# A minibinder against a Microbacterium acyltransferase

The binder covers two strands and their adjoining loops near the N-terminus of the target, a Microbacterium acyltransferase (possibly one domain of it). The surface mixes nonpolar side chains with acidic and basic ones. All structures and binding outcomes here are computed, and none is measured.

Target sequence: MIAIGVQIRADDGHPIFDVHSGTRVNVSRDITIGEHVWLGYNSAVLGGVSVGHGAVVGLGSVVTRDVPNNAVAAGNPARTVRTDIAWERPHLSLVKPFYKPDSSALSKTRWWSTTDTLAAEPRAHPLQRGVDETHRRPRWWRGR

Starting binder, 80 residues: GDPNRETLDLDKPGRRVFRLTDKDGNEYLVIVTFSADEKAANKVTVDIDANDDGLKITVKFDQPDPDADASVEITIYDEN

Binder strand 5 pairs with target Ile31 and Ile33, and binder strand 6 with target Val6, Ile8 and Ala10. Swaps always refer to binder residues, and each variant is compared with the parent sequence, the best design up to that point.

## The paired strands and their loops

In p.Asp24Asn/p.Leu55Lys/p.Asp69Arg/p.Ile76Met, the original Asp24 grazes target Arg89, and Leu55 target Ile33 and Gly34. Asp69 forms a salt bridge with target Arg24, and Ile76 pairs its backbone with target Val6. Predicted binding drops sharply. No reliable pose emerges, so no single swap can be blamed.

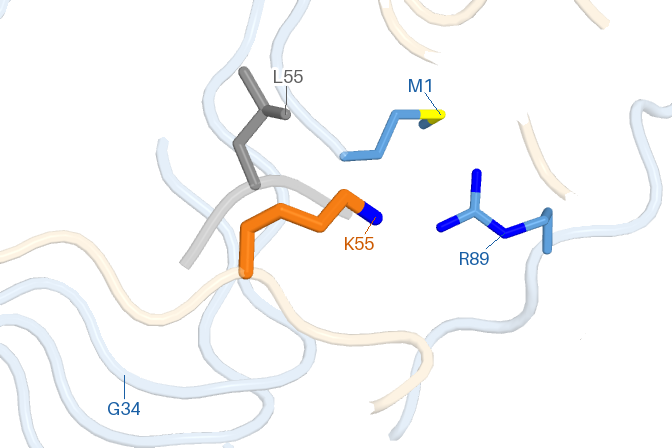
The p.Leu55Lys swap near target Met1, Gly34 and Arg89, with the old side chain gray, the new one orange and target residues blue. These views use one predicted model apiece and draw its polar contacts as dashes; the text goes by what most predictions agree on, which may be fewer bonds.

Variant p.Val59Tyr/p.Lys60Val/p.Phe61Ser/p.Asp78Phe mainly alters strand 5. Val59 pairs with and rests against target Ile31, while Phe61 lies against target Ala10, Ser28 and Arg29 and hydrogen-bonds to the backbone or side chain of target Asp30. Lys60 and Asp78 brush target Asp30 and Ile4, respectively. This binder is predicted to be far inferior to the parent sequence. The complex is too uncertain to read, but enlarging one nonpolar contact while shrinking another may spoil the fit.

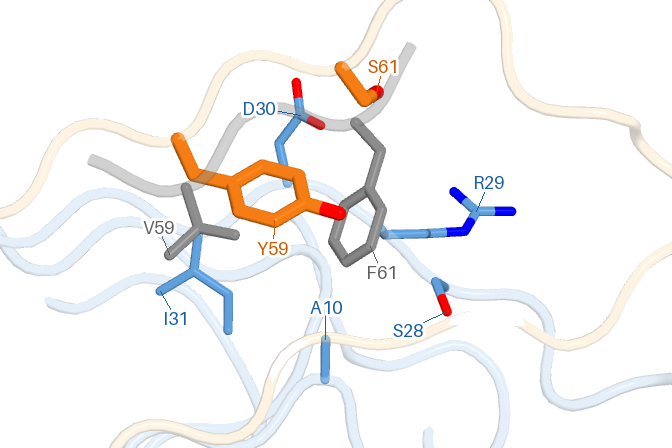
Swaps p.Val59Tyr/p.Phe61Ser laid onto the earlier pose, with target Ala10, Ser28, Arg29, Asp30 and Ile31.

With p.Phe61Leu/p.Gln63Thr, the same ring is replaced along with a loop glutamine that just reaches target Ser28. The variant is computed to be affinity-lowering. Leu61 keeps the ring's partners, while Thr63 has no lasting contact. Leucine may fill the site less well, though the two effects cannot be separated.

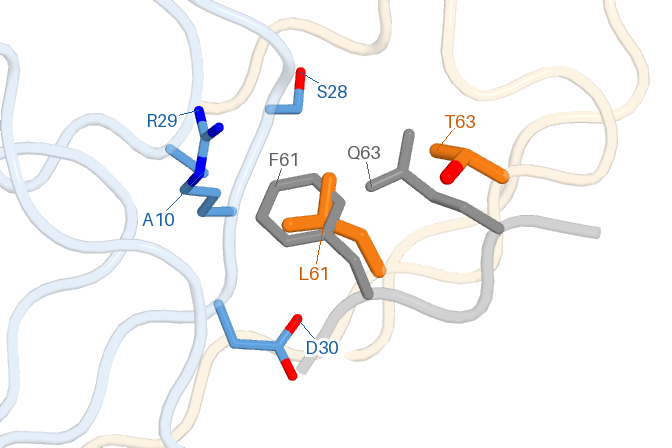
Swaps p.Phe61Leu/p.Gln63Thr beside target Ala10, Ser28, Arg29 and Asp30.

The swap p.Asp69Thr removes the loop aspartate that bridges to target Arg24. In its presence, modelled binding appears enhanced. Thr69 only skims target Gly13, and binder Gln63 gains a hydrogen bond to the backbone of target Ser28. With target Asp11 and Asp12 nearby, shedding a negative charge may be worth more than the salt bridge. The swap joins the parent sequence.

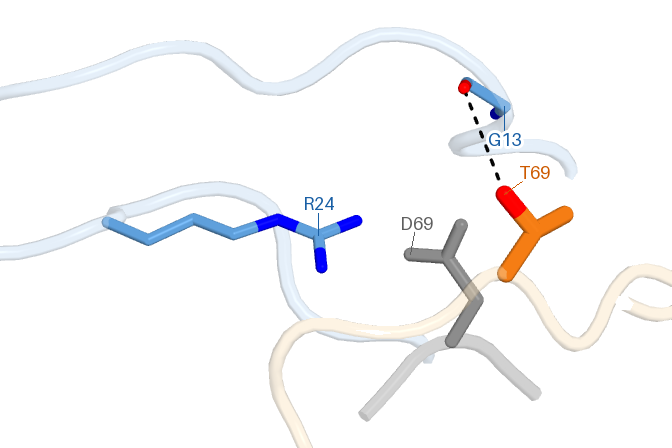
The p.Asp69Thr swap with target Gly13 and Arg24.

In p.Thr58Asn/p.Asp67Asn/p.Ile74Leu/p.Asp78Asn, Thr58 starts in light contact with target Ile31 and Thr32, and Asp67 with target Arg24. Ile74 pairs with and leans on target Ile8, while Asp78 now touches target Ile2 and bridges to target Arg89. The predicted binding call is a gain. Asn58 stays peripheral and Leu74 keeps the pairing. Hydrogen bonds form between the Asn67 backbone and target Arg24, Asn78 and the target Ile2 backbone, and binder Thr69 and target Asp12. Neutral amides may suit these edges better than acids, although no swap is isolated. All four are carried forward.

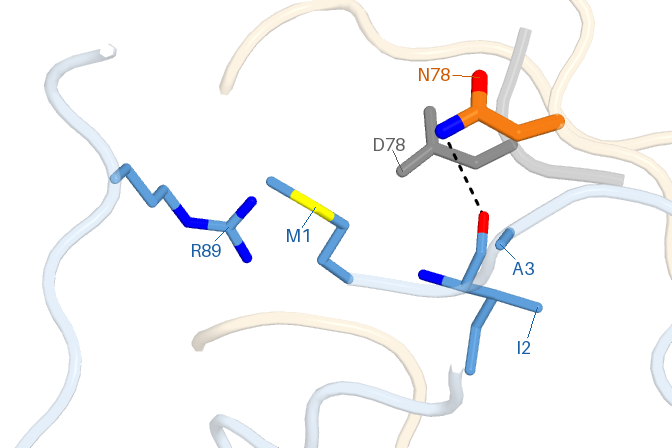
The p.Asp78Asn swap with target Met1, Ile2, Ala3 and Arg89.

## Nonpolar contacts and the rim

Variant p.Val59Leu/p.Phe61Tyr enlarges both the valine against target Ile31 and the ring against target Ala10, Ser28 and Arg29. Expected binding falls steeply. Both new residues keep those partners, but binder Thr69 and Ala70 lose their hydrogen bonds to target Asp12. The added bulk may displace the neighboring loop.

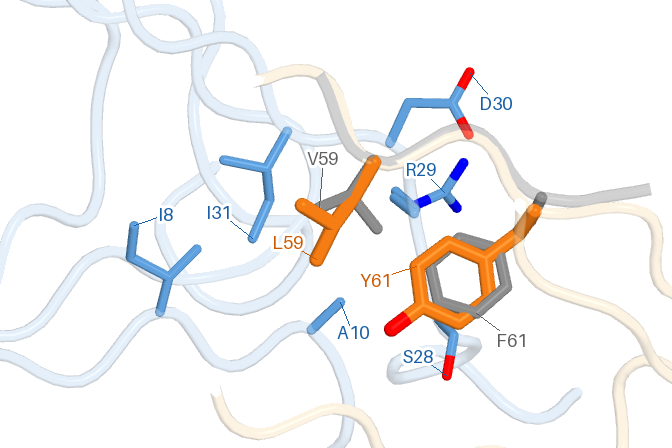
Swaps p.Val59Leu/p.Phe61Tyr among target Ile8, Ala10, Ser28, Arg29, Asp30 and Ile31.

In p.Tyr28Arg/p.Tyr77Glu, the outgoing Tyr28, on strand 3, grazes target Ile2, and Tyr77 grazes target Ile4 and Gly5. The prediction ranks this binder far below the parent sequence. It finds no dependable pose. Such faint contacts hardly explain that, though charges may suit this nonpolar patch poorly, or the rings may support the binder's own fold.

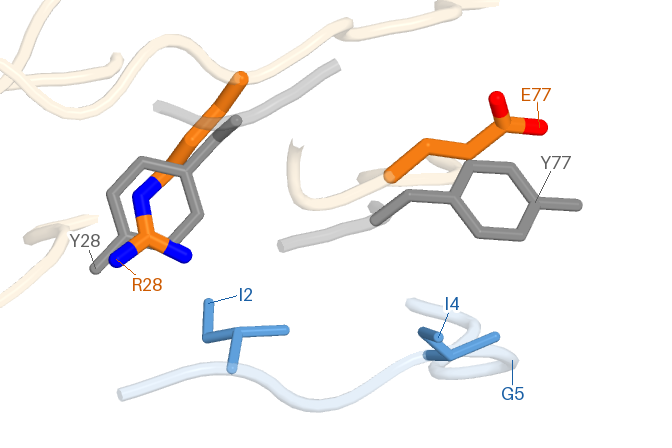
Swaps p.Tyr28Arg/p.Tyr77Glu near target Ile2, Ile4 and Gly5.

Variant p.Lys56Thr/p.Gln63Glu/p.Pro66Ser/p.Leu74Tyr spans the interface. Lys56 rests against target Glu35, Gln63 bonds to target Ser28, Pro66 contacts target Arg24 and Val27, and Leu74 pairs with target Ile8. It is modelled as strongly affinity-lowering. The pose shifts: Tyr74 pairs with target Val6 instead and reaches target Leu39, while Ser66 bonds to target Ser28. Thr56 makes only faint contact and Glu63 none that lasts. The bulky tyrosine may force the strand out of register, but the other swaps could contribute.

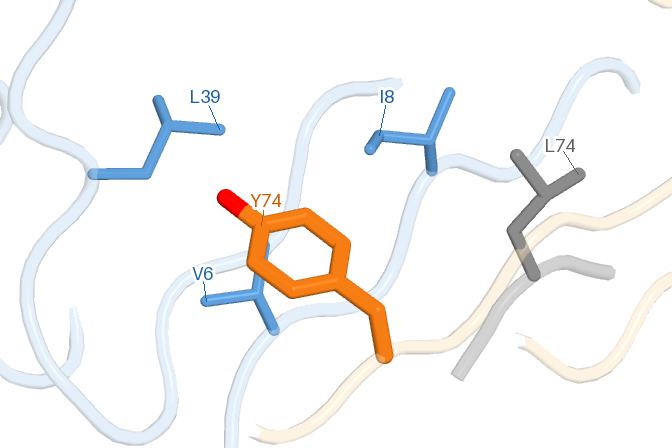
The p.Leu74Tyr swap, with the old binder laid onto the new pose, near target Val6, Ile8 and Leu39.

The swap p.Tyr28Phe takes the hydroxyl off the ring that grazes target Ile2. Predicted binding appears unaffected. Phe28 sits more fully against that isoleucine, while binder Thr69 loses its bond to target Asp12. The hydroxyl seems dispensable, and the parent sequence keeps tyrosine.

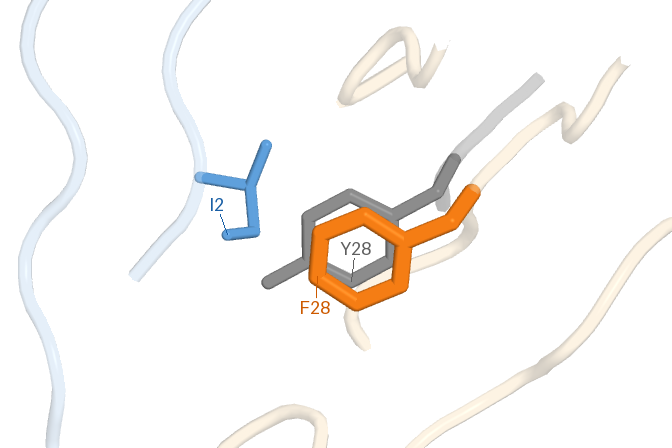
The p.Tyr28Phe swap beside target Ile2.

In p.Thr69Lys/p.Thr75Asn, one threonine hydrogen-bonds to target Asp12 and the other brushes target Val6 and Gln7. The computed binding call is no change. Lys69 forms a salt bridge with target Asp12, and Asn75 remains marginal. Trading one exposed polar contact for another probably gains little, and neither swap is kept.

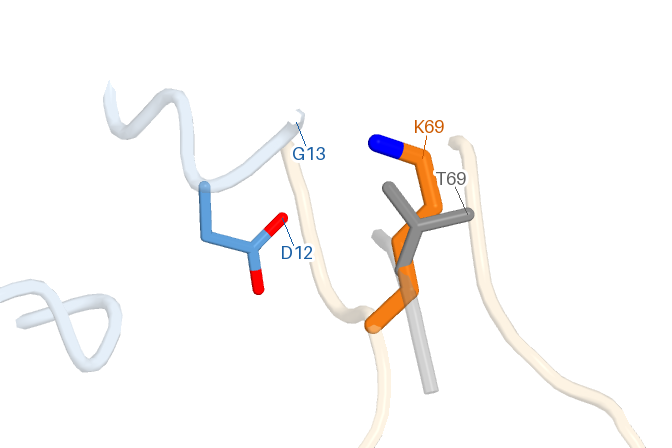
The p.Thr69Lys swap with target Asp12 and Gly13.

## The end of strand 5

Variant p.Leu55Lys/p.Lys60Leu/p.Phe61Leu/p.Thr75Asn changes residues that now rest against target Ile2 (Leu55) and target Asp30 (Lys60), along with the Phe61 ring and the peripheral Thr75. Modelled binding drops a long way. No trustworthy pose remains. Since Asn75 is tolerated in the preceding variant, the other swaps are likelier causes, including a lysine placed by a nonpolar partner and another removed from beside an acid.

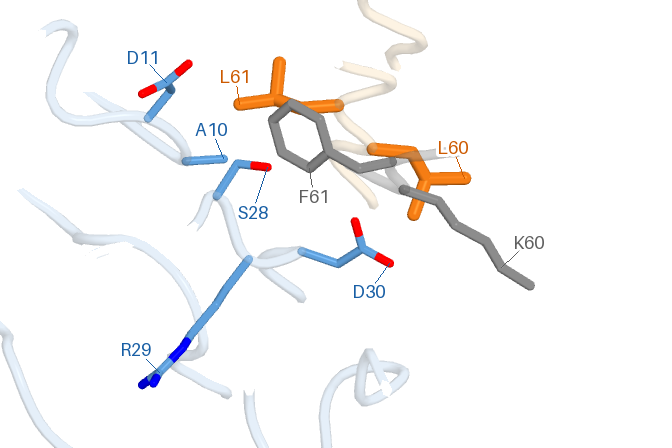
Swaps p.Lys60Leu/p.Phe61Leu with target Ala10, Asp11, Ser28, Arg29 and Asp30.

With p.Phe61Val/p.Thr69Ser, both the ring reaching target Ala10 and the threonine bonded to target Asp12 become smaller. The binder is expected to be much inferior to the parent sequence. Val61 no longer reaches target Ala10, Ser69 has no stable partner, and binder Gln63, Pro66 and Asn67 lose contacts. An underfilled site may loosen the following loop.

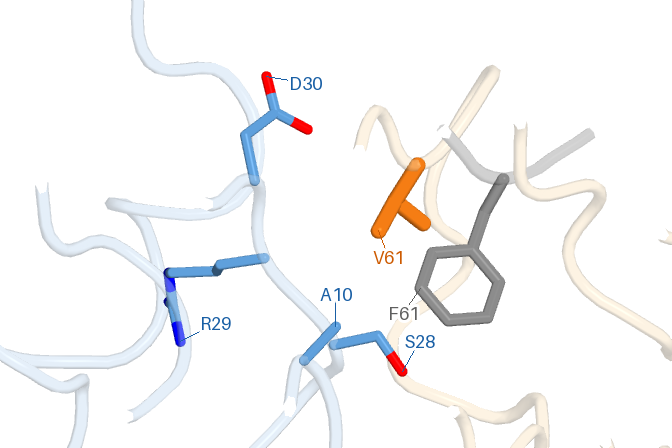
The p.Phe61Val swap with target Ala10, Ser28, Arg29 and Asp30.

The swap p.Phe61Gln changes only the ring lying against target Ala10, Ser28 and Arg29. It is predicted to lower affinity greatly. Gln61 keeps the backbone bond to target Asp30 but loses target Ala10, and binder Gln63, Asn67 and Thr69 lose hydrogen bonds. A flexible polar chain apparently cannot replace a broad nonpolar ring, which may also steady the loop.

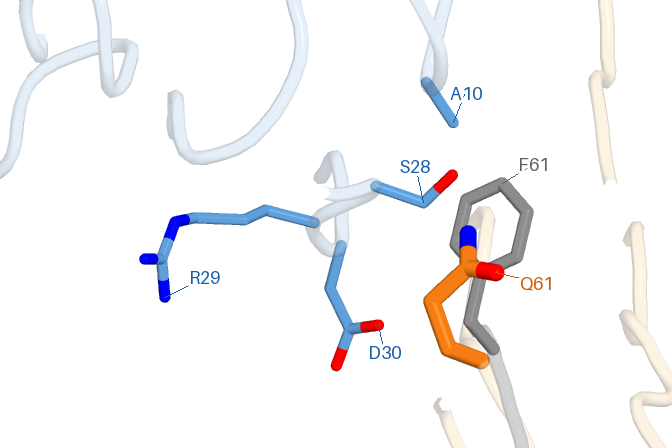
The p.Phe61Gln swap with target Ala10, Ser28, Arg29 and Asp30.

## Polar contacts around the strands

In p.Asp53Ser/p.Val59Ile, the original Asp53 nestles against and hydrogen-bonds to target His36 and Trp111, and bridges to target Arg89. Val59 lies against target Ile31. Computed binding appears diminished. Ile59 preserves the valine's contacts, whereas Ser53 retains only a bond to target His36. Losing the aspartate's network is the likelier cause, though it is not isolated.

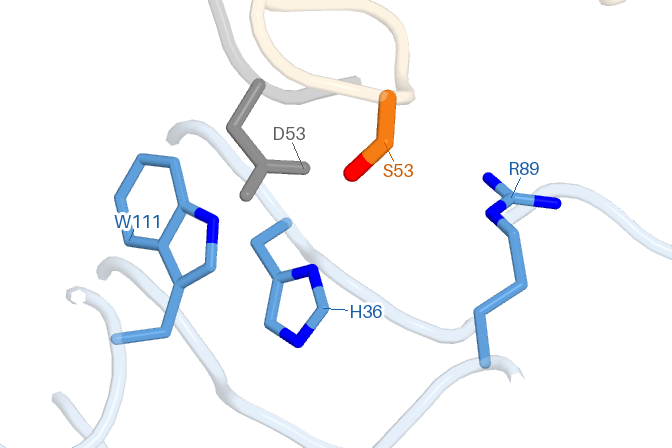
The p.Asp53Ser swap, with the old binder laid onto the new pose, near target His36, Arg89 and Trp111.

Variant p.Tyr28Glu/p.Gln63Gly replaces the ring by target Ile2 and the glutamine bonded to the target Ser28 backbone. The predicted call is a large loss. Glu28 still grazes the isoleucine, Gly63 makes no steady contact, and the binder's hydrogen bonds to target Asp12 disappear. Glycine may slacken the loop, and an acid is a poor match for isoleucine.

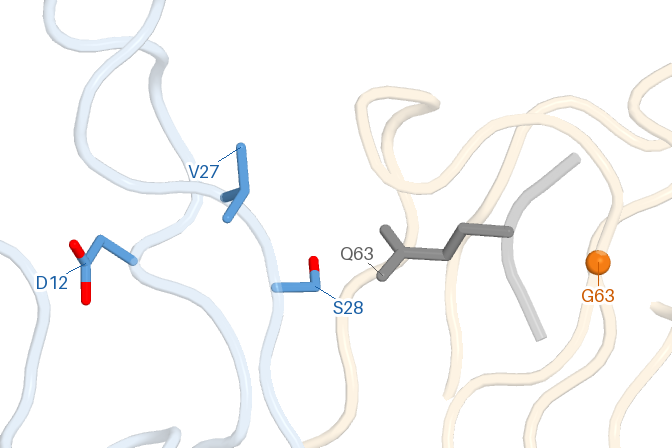
The p.Gln63Gly swap near target Asp12, Val27 and Ser28.

In p.Lys60Arg/p.Phe61Lys/p.Gln63Tyr/p.Asn67Tyr, the outgoing residues contact target Asp30 (Lys60), Ala10, Ser28 and Arg29 (Phe61), Ser28 (Gln63) and Arg24 (Asn67). Predicted binding drops heavily. Arg60 reaches target His125, Lys61 bridges to target Asp11, and the tyrosines lie against target Ser28, Arg24 and Val27. However, binder Val59 loses its side-chain contact with target Ile31. The new contacts may not make up for the missing phenylalanine and looser packing.

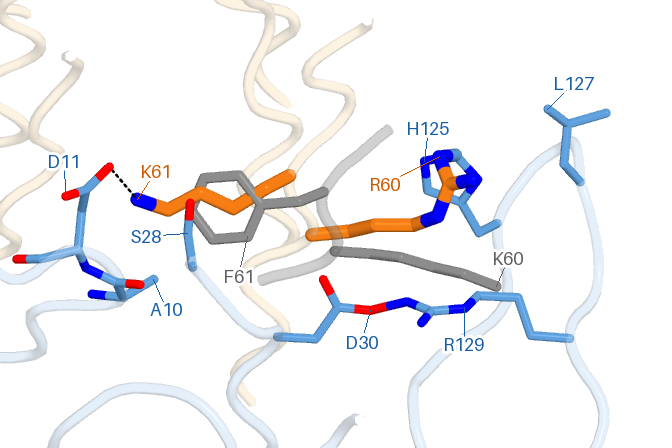
Swaps p.Lys60Arg/p.Phe61Lys with target Ala10, Asp11, Ser28, Asp30 and His125.

In p.Asp52Lys/p.Glu73Gln, Asp52 starts close to the like-charged target Glu35, while Glu73 hydrogen-bonds to target Gln7 and bridges to target Arg9. The binder is predicted to be superior to the parent sequence. Lys52 rests against target Glu35 without a salt bridge, and Gln73 stays against target Arg9 while hydrogen-bonding to target Asp11. Relief of repulsion near target acids is plausible for either swap, and both are kept.

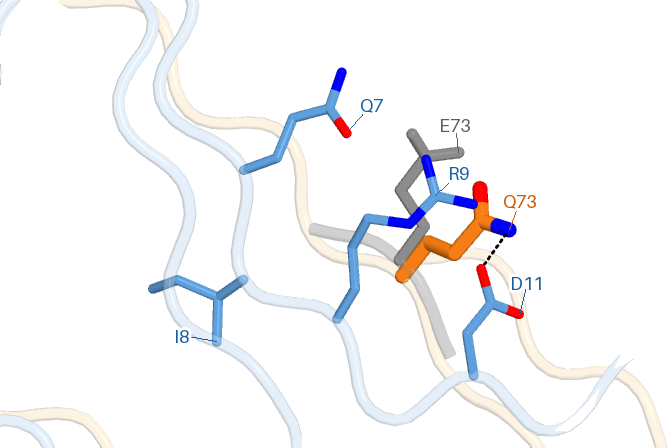
The p.Glu73Gln swap with target Gln7, Ile8, Arg9 and Asp11.

## The resulting binder

The best design carries p.Asp52Lys/p.Thr58Asn/p.Asp67Asn/p.Asp69Thr/p.Glu73Gln/p.Ile74Leu/p.Asp78Asn. It is predicted to bind far better than the start, with a confidently modelled interface.

Final sequence: GDPNRETLDLDKPGRRVFRLTDKDGNEYLVIVTFSADEKAANKVTVDIDANKDGLKINVKFDQPDPNATASVQLTIYNEN

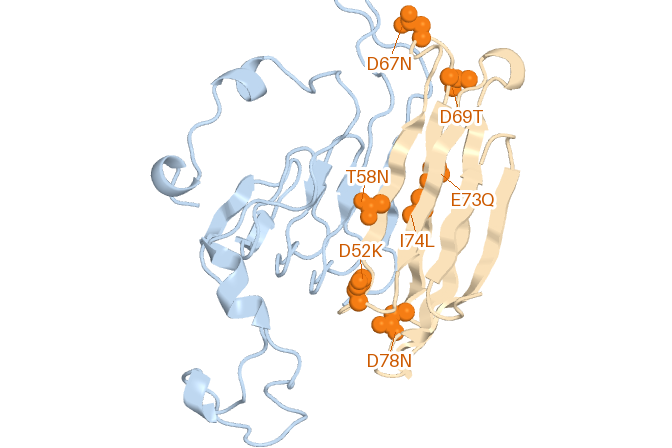
The final complex, with the target pale blue, the binder pale orange and side chains that differ from the start as orange spheres.

## What this target wants

The predictions favor a binder that pairs with both target strands: binder Ile57 and Val59 with target Ile33 and Ile31, and binder Val72, Leu74 and Ile76 with target Ala10, Ile8 and Val6. These positions suit modest aliphatic side chains. Binder position 61 favors phenylalanine, since every variant replacing it fares worse, although only glutamine is tried alone.

At the edges, the models favor keeping binder Asp53 against target His36, Arg89 and Trp111, Gln63 by target Ser28, and an aromatic ring at binder position 28. Elsewhere they favor fewer acids: threonine or possibly lysine at binder position 69 and, on evidence from combined swaps, lysine at 52 and neutral amides at 67, 73 and 78.

The changes to avoid, again mostly judged from combinations, are extra bulk at binder positions 59 and 74 and charges at 28, 55 and 77 by the target's nonpolar N-terminus. A salt bridge alone is a poor guide here, as predicted binding can improve when one is lost.